Designing a minibinder against a bacterial HNH endonuclease

Target sequence: MTKKVKNDVTAGSFCVPPYHSDGKYNSTLEERIKRTPKENAIRGMWTGNRGESWYIPTNKSIIDILHIFELEGILYKAGIPDFSVCAKVTVSIENMNEIRRENFRKCDIKCAEIWSREKYEGKSRWTPSDVKQWRKENGYTWHERNDMVICDLVPTKINRFFGHLGGVSECKKYRMI

Starting binder: EEDDDDDDDDEERRRRRRRRRHRRELYEELRKKFERILKAINNGKNPEQAAKALIPFLKLLLIVFRR

Predicted starting complex, target first:
Amino acid sequence: MTKKVKNDVTAGSFCVPPYHSDGKYNSTLEERIKRTPKENAIRGMWTGNRGESWYIPTNKSIIDILHIFELEGILYKAGIPDFSVCAKVTVSIENMNEIRRENFRKCDIKCAEIWSREKYEGKSRWTPSDVKQWRKENGYTWHERNDMVICDLVPTKINRFFGHLGGVSECKKYRMI
Amino acid sequence: EEDDDDDDDDEERRRRRRRRRHRRELYEELRKKFERILKAINNGKNPEQAAKALIPFLKLLLIVFRR
Repeated sequence: MTKKVKNDVTAGSFCVPPYHSDGKYNSTLEERIKRTPKENAIRGMWTGNRGESWYIPTNKSIIDILHIFELEGILYKAGIPDFSVCAKVTVSIENMNEIRRENFRKCDIKCAEIWSREKYEGKSRWTPSDVKQWRKENGYTWHERNDMVICDLVPTKINRFFGHLGGVSECKKYRMI
Repeated sequence: EEDDDDDDDDEERRRRRRRRRHRRELYEELRKKFERILKAINNGKNPEQAAKALIPFLKLLLIVFRR
């Protein structure tokens, strides 16, 4: 039995806990804040307190990506970035663990089902391998959320630039408990 | 055959609304920050010290509105 099971019953098909839920993370606030970006002219600025406001980057490559989504920065709360605004797909997986390759496989399966149903890019049959190839070709990755259930398919550069502790870190800390 | 089951289109619309709300919240936060700085300048014990916050705030605005 993992601590990932929540009594959050706001949705019918799967439970999506409130973003930035307090007391539900195995990491501490201090640990999460420490991983967030620092303020400097090369990297960017916070609109308010570090880890509790928008981080506005100054890196042109990152700015250009955010502008595709009509965004100027990423909101952090409790040291956790909200990447859902950059997500192409959001899925839930069972038994998220510390092994990214296994989590990514589960995510690719769910994404393939969604894209096959949508006929994404005009293609009616997606396999998990097709999703993995698409991610590689388009510069996307799976971001495991801190709830250890939800994953967002987001630009790799965004996931890497906006420093954070994510779901894999939470899984590692859970295992050590 | 027409498929009205547009779950993914609805999800994309929710993401667009979330992005728009995010932008509005950012602009509102910047406006509130500016108002707090002005209030501190006009009504504070040390208006010169409060005014020093304008430089980093203006740099932030230049980054946000760089288009």

All structures and outcomes here are computed predictions, and none has been tested in the laboratory.

1. Q: Taking the starting binder as the reference, what does Arg15Pro + Arg18Gln + Leu26Ile + Leu60Ala do?

A: Predicted binding is reduced. In helix 1, Arg15 loses its hydrogen bonds to target Ala87 and Thr90, Arg18 its salt bridge to target Asp82, and position 26 its contact with target Glu72. In helix 2, Ala60 no longer reaches target Thr47, and the binder shifts. Proline may also disturb the helix, but no single cause can be isolated.

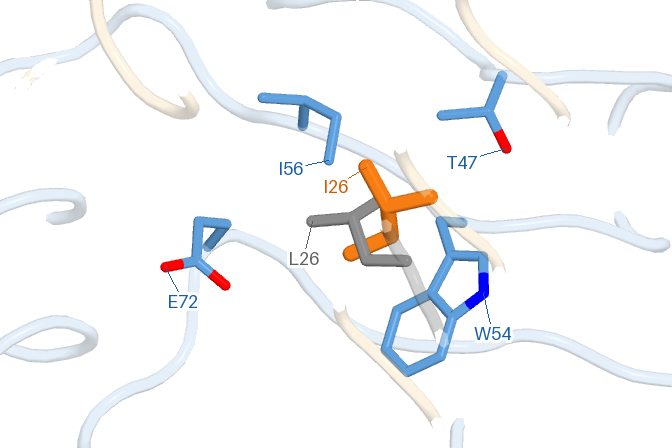
Leu26Ile beside target Thr47, Trp54, Ile56 and Glu72, with the old side chain gray, the new one orange and the target blue. Throughout, dashed lines are the polar contacts of just the one model drawn; the text goes by what most predictions agree on, which may be fewer bonds.

2. Q: How does Glu29Gln + Arg67Phe fare?

A: Predicted binding is much weaker, and the binder cannot be placed reliably. Glu29 in helix 1 lay against target Trp54, while the terminal Arg67 only grazed target His67. These modest contacts do not explain so large a loss.

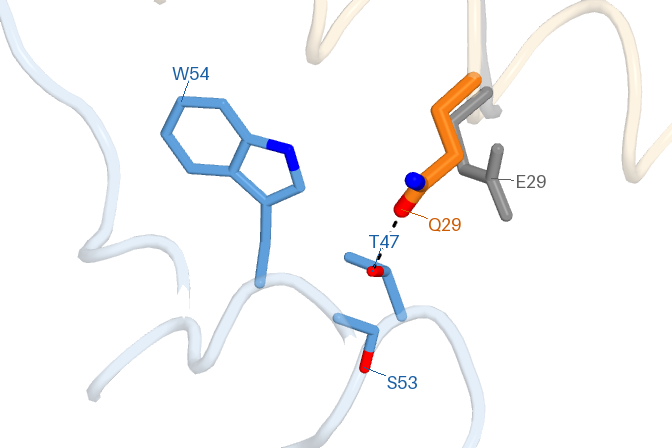
Glu29Gln with target Thr47, Ser53 and Trp54.

3. Q: What follows from Asp8Tyr + Arg18Asn + Arg19Ile + Ile63Val?

A: The set is predicted to destabilize the complex. Asp8, in the opening loop, and Arg18 lose salt bridges to target Arg117 and Asp82, respectively. Arg19 lay across target Phe69, Leu71 and Val85 and hydrogen-bonded to the Val85 backbone; the shorter isoleucine hardly reaches them. In helix 2, Val63 loses target Met45. Several losses may add up.

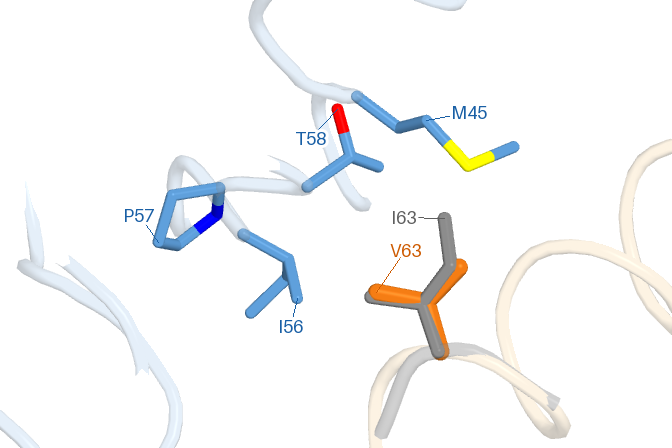
Ile63Val with target Met45, Ile56, Pro57 and Thr58.

4. Q: What is the effect of Asp10Pro + Glu11Gln, at the start of helix 1?

A: Predicted binding is improved, and this design becomes the reference. Neither original residue had a lasting contact, but Gln11 now rests against target Val16. Pro10 stays free of the target and may help start the helix, where proline often fits well. Either substitution could be responsible.

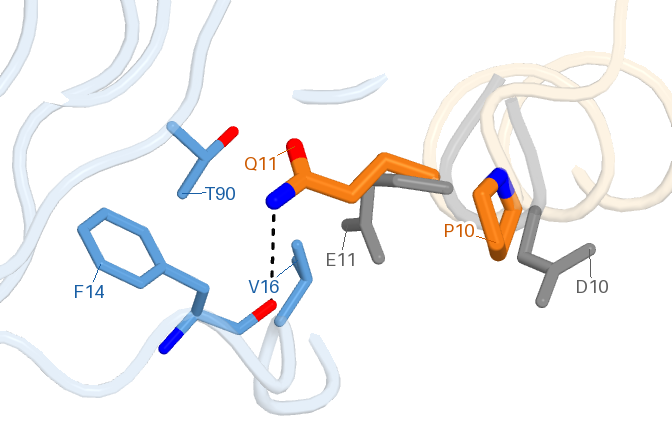
Asp10Pro + Glu11Gln with target Phe14, Val16 and Thr90.

5. Q: How does Glu29Gly + Leu60Ile compare with the reference?

A: It is a poorer predicted binder. Gly29 has no side chain to meet target Trp54, and Ile60 keeps target Met45 and Ile56 but loses Thr47. Glycine's flexibility may also loosen helix 1, although this step cannot separate the two substitutions.

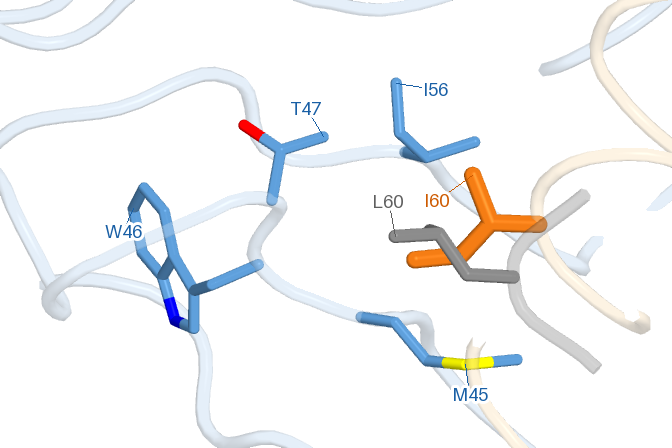
Leu60Ile with target Met45, Trp46, Thr47 and Ile56.

6. Q: What happens with Arg14Ala + Lys33Arg, both in helix 1?

A: The pair is computed to be favorable and is carried forward. Ala14 settles against target Val16, which arginine only brushed. Lys33 hydrogen-bonded to the backbone of target Thr47, and Arg33 reaches that of Trp46 as well. Its broad guanidinium group plausibly suits neighboring backbone carbonyls, though Ala14 may share the credit.

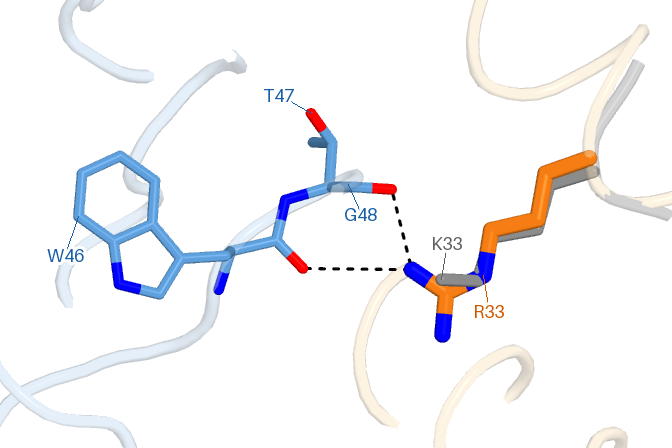
Lys33Arg with target Trp46, Thr47 and Gly48.

7. Q: What does His22Gln + Asn43Ser + Pro56Leu + Ile63Arg do?

A: Predicted binding is stronger, making this the new reference. In helix 2, Leu56 lies against target Met45, which proline scarcely met, and Arg63 trades contact with target Ile56 for a hydrogen bond to Thr58. In helix 1, Gln22 preserves histidine's hydrogen bond to target Asp82 but loses Val85, while Ser43 remains outside the interface. Replacing proline may also steady helix 2, but the contributions are not separated.

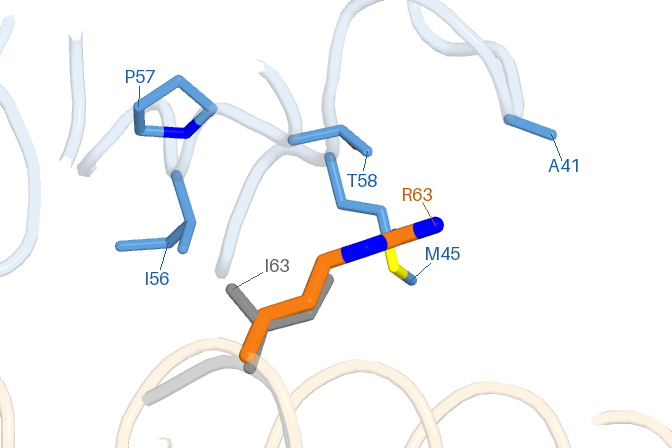
Ile63Arg with target Ala41, Met45, Ile56, Pro57 and Thr58.

8. Q: How does Glu25Gln + Glu29Gly + Asn42Lys + Leu60Ile fare?

A: Predicted binding is essentially unchanged, so the reference stays. Gln25 draws back from target Trp54, Gly29 loses Trp54 and a hydrogen bond to target Thr47, and Lys42 contacts nothing on the target. Ile60 exchanges target Thr47 for Thr58, while binder Arg33 gains a salt bridge to target Glu39. Such gains may offset the losses, so the cost seen in step 5 seems to depend on context.

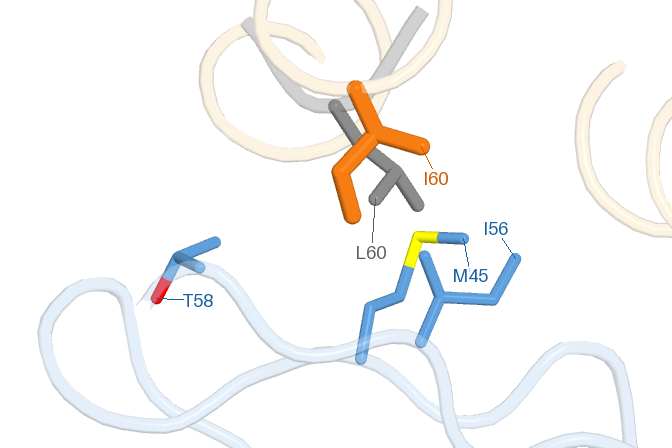
Leu60Ile with target Met45, Ile56 and Thr58, the old binder overlaid on the new pose.

9. Q: What comes of Asp3Glu + Leu26Phe + Glu29Ala + Arg66Lys?

A: The combination is computed to be unfavorable. Near the end of helix 2, Arg66 touched target Ile63 and hydrogen-bonded to the backbone of target Pro57; the shorter lysine does neither, which may explain the decline. Ala29 also loses target Thr47 while keeping Trp54. Phe26 adds contact with target Ile56, and position 3 stays clear of the target.

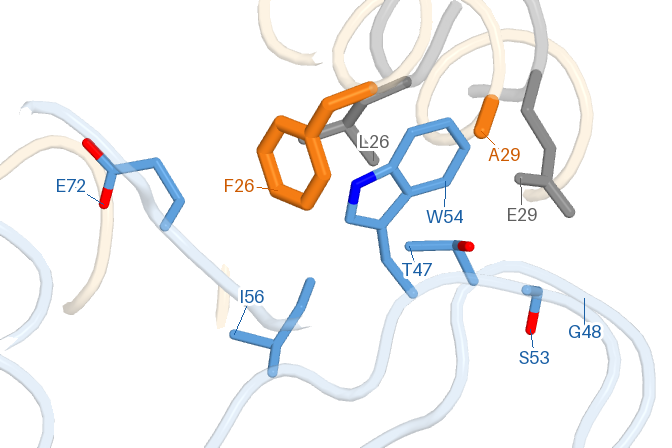
Leu26Phe + Glu29Ala with target Thr47, Trp54, Ile56 and Glu72.

10. Q: What is the result of Glu29Ala + Leu60Ile + Leu61Ala?

A: This is a better predicted binder and replaces the reference. Ala29 gives up target Thr47 but retains Trp54, Ile60 moves from target Thr47 to Thr58, and position 61 remains off the interface. The binder shifts, bringing Gln22 to target Trp54, Leu30 to target Ile56 and Arg33 into a salt bridge with target Glu39. Unlike glycine, alanine favors a helix and offers Trp54 a methyl group. Still, Ala29 and Ile60 each appeared in poorer designs, so the benefit may lie in the combination or in Ala61.

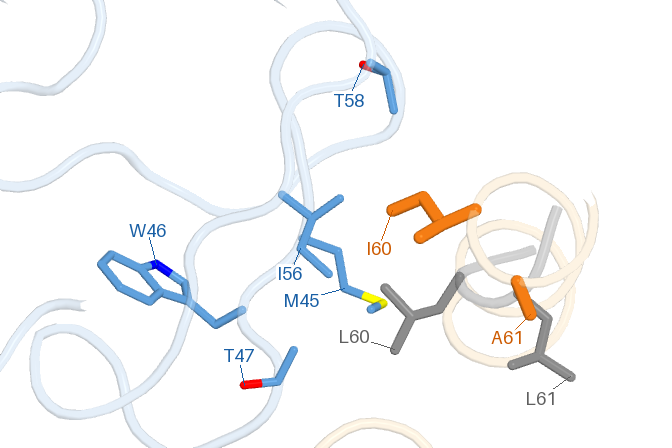
Leu60Ile + Leu61Ala with target Met45, Thr47, Ile56 and Thr58.

11. Q: What does Leu26Phe + Ala53Gln do?

A: Predicted binding is about the same, and neither substitution is kept. Phe26 meets target Trp54, Ile56 and Glu72 just as leucine did, while Gln53 in helix 2 merely skims target Glu39. Binder Leu30 loses target Thr47 and Ile56, perhaps because the nearby ring takes up more room.

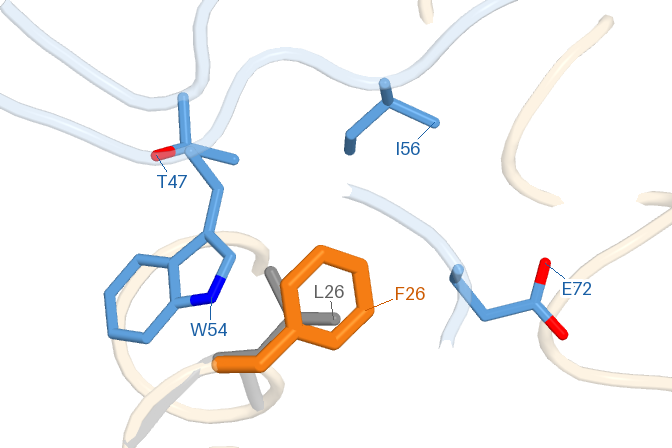
Leu26Phe with target Thr47, Trp54, Ile56 and Glu72.

12. Q: How does Arg36Asn + Leu56Asn + Val64Lys compare?

A: It is predicted to destabilize the complex greatly. Asn36 in helix 1 loses arginine's hydrogen bond to the backbone of target Thr47. Leu56 lay against target Glu39 and Met45, which asparagine only brushes; a small polar group is probably a poor partner for methionine. Lys64, like valine, touches target Glu72, but forms no salt bridge with it. Any of these substitutions may contribute.

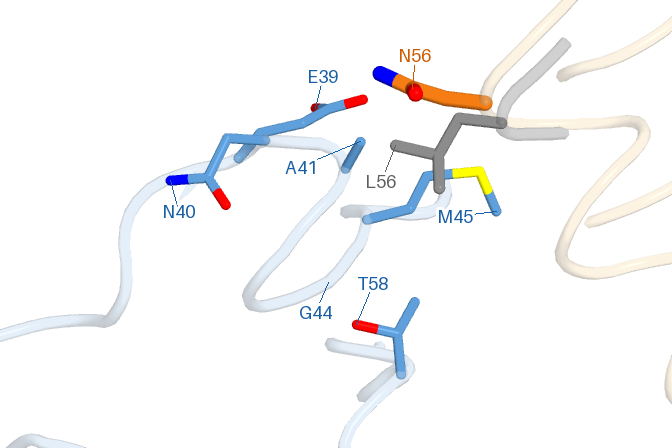
Leu56Asn with target Glu39, Ala41 and Met45.

13. Q: What is the effect of Arg15Tyr + Arg18Ile?

A: Predicted binding is effectively unchanged, and the reference stands. Tyr15 loses arginine's hydrogen bonds to the backbone of target Ala87 and Lys88, but lies against both and still bonds to Thr90. Ile18 keeps target Val85 without the Asp82 salt bridge. Position 15 appears to accept another large side chain able to hydrogen-bond.

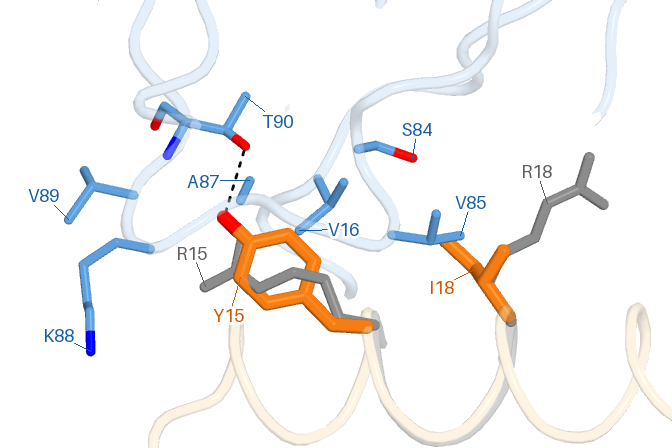
Arg15Tyr + Arg18Ile with target Val16, Val85, Ala87, Lys88 and Thr90.

14. Q: What happens with Arg18Glu + Leu62Ala?

A: The complex is predicted to be about as stable as the reference, which is retained. Glu18 still touches target Val85 but puts a negative charge near target Asp82, while position 62 lies outside the interface. Together with step 13, this suggests the Arg18 salt bridge is dispensable here, and that the losses in steps 1 and 3 may have arisen elsewhere.

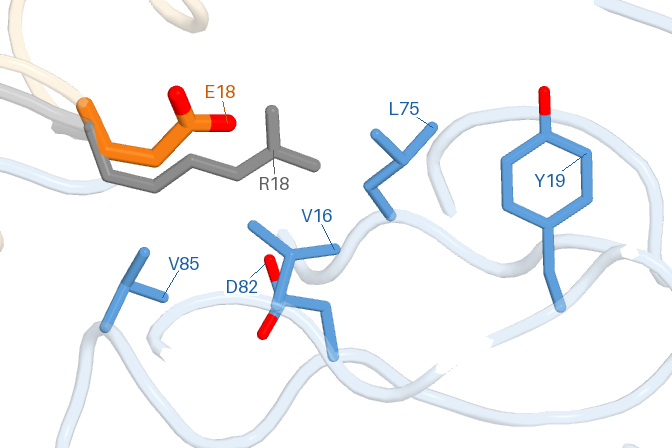
Arg18Glu with target Val16, Asp82 and Val85.

15. Q: How does Glu1Val + Gln11Trp + Arg19Glu + Leu30Glu fare?

A: Predicted binding is sharply reduced, and no dependable arrangement of the complex emerges. Glu1 had no lasting contact, but Gln11 hydrogen-bonded to the backbone of target Thr90, Arg19 spanned target Phe69, Leu71 and Val85, and Leu30 met target Thr47 and Ile56. Carboxylates plausibly clash with these largely nonpolar surfaces, and tryptophan may be too bulky, but the cause remains uncertain.

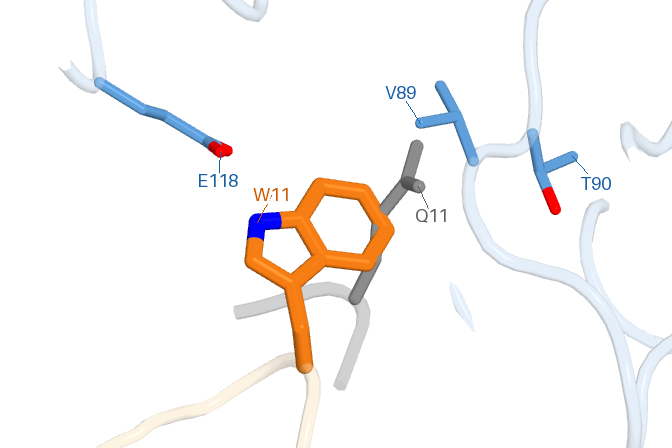
Gln11Trp with target Val89, Thr90 and Glu118, the variant overlaid on the earlier design's pose.

16. Q: What does Leu26Phe + Leu38Met do?

A: Predicted binding hardly moves, and the pair is set aside. Position 38 in helix 1 does not engage the target with either residue. Phe26 keeps leucine's partners, while binder Gln22 loses target Trp54 and Leu30 again loses target Thr47 and Ile56.

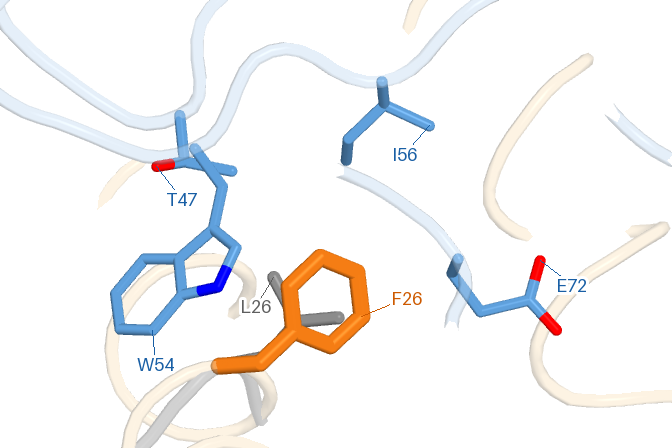
Leu26Phe with target Thr47, Trp54, Ile56 and Glu72.

17. Q: What follows from Asp9Pro + Leu26Phe?

A: There is no clear change in predicted binding, so the reference holds. In the opening loop, Pro9 replaces a like-charge approach to target Glu118 with simple contact. Phe26 is accompanied by the same losses at binder Gln22 and Leu30 as in step 16, suggesting that the ring fits but adds nothing overall.

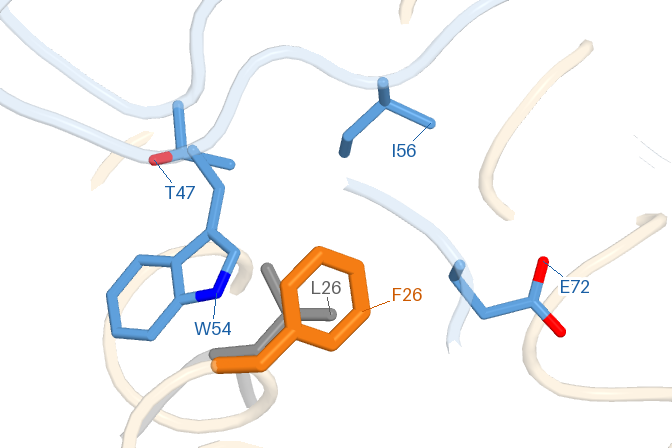
Leu26Phe with target Thr47, Trp54, Ile56 and Glu72.

18. Q: What is the result of Asp9Pro + Phe57Tyr?

A: Predicted binding is unchanged, and the pair is not adopted. Pro9 again touches target Glu118, and Tyr57 in helix 2 meets target Met45 as phenylalanine did. Neither removing the charge nor adding the hydroxyl appears to matter much.

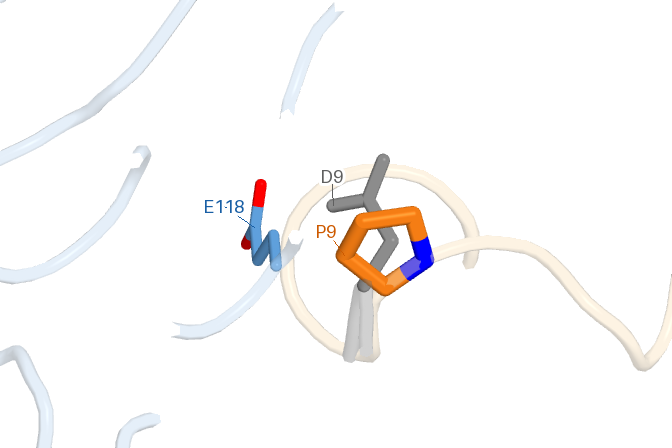
Asp9Pro with target Glu118.

The best design is that of step 10, which also carries the substitutions from steps 4, 6 and 7. It is a far better predicted binder than the starting design, with a confidently modelled interface.

Final binder: EEDDDDDDDPQERARRRRRRRQRRELYEALRKRFERILKAINSGKNPEQAAKALILFLKIALRVFRR

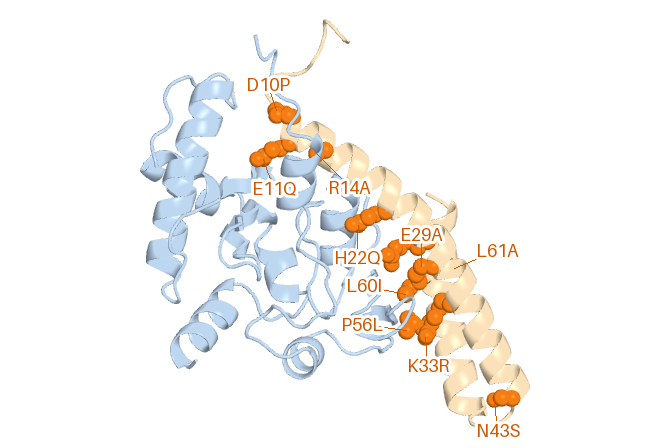
The whole final complex, with the target pale blue, the binder pale orange and side chains that differ from the start as orange spheres.

The predictions favor a binder that covers the target's Met45, Trp54 and Ile56 with nonpolar side chains: Leu26, Leu30 and a small Ala29 from helix 1, and Leu56, Ile60 and an aromatic residue at 57 from helix 2. Around this patch they favor long polar side chains, with Arg33 reaching target Glu39, Arg36 the backbone of target Thr47, and Arg63 target Pro57 and Glu72. Farther along, the favored design places Gln22 by target Asp82, Arg19 across target Phe69, Leu71 and Val85, and Gln11 and Arg15 by target Thr90, with tyrosine a possible alternative at 15.

Binder positions 9 and 18 appear tolerant, and phenylalanine at 26 offers no predicted advantage. The predictions argue against proline at 15, isoleucine at 19, glutamate at 19 or 30, asparagine at 36 or 56, and lysine at 66, and the Glu29Gln + Arg67Phe pair is also disfavored. Because substitutions always came in groups, these preferences for individual positions remain inferences.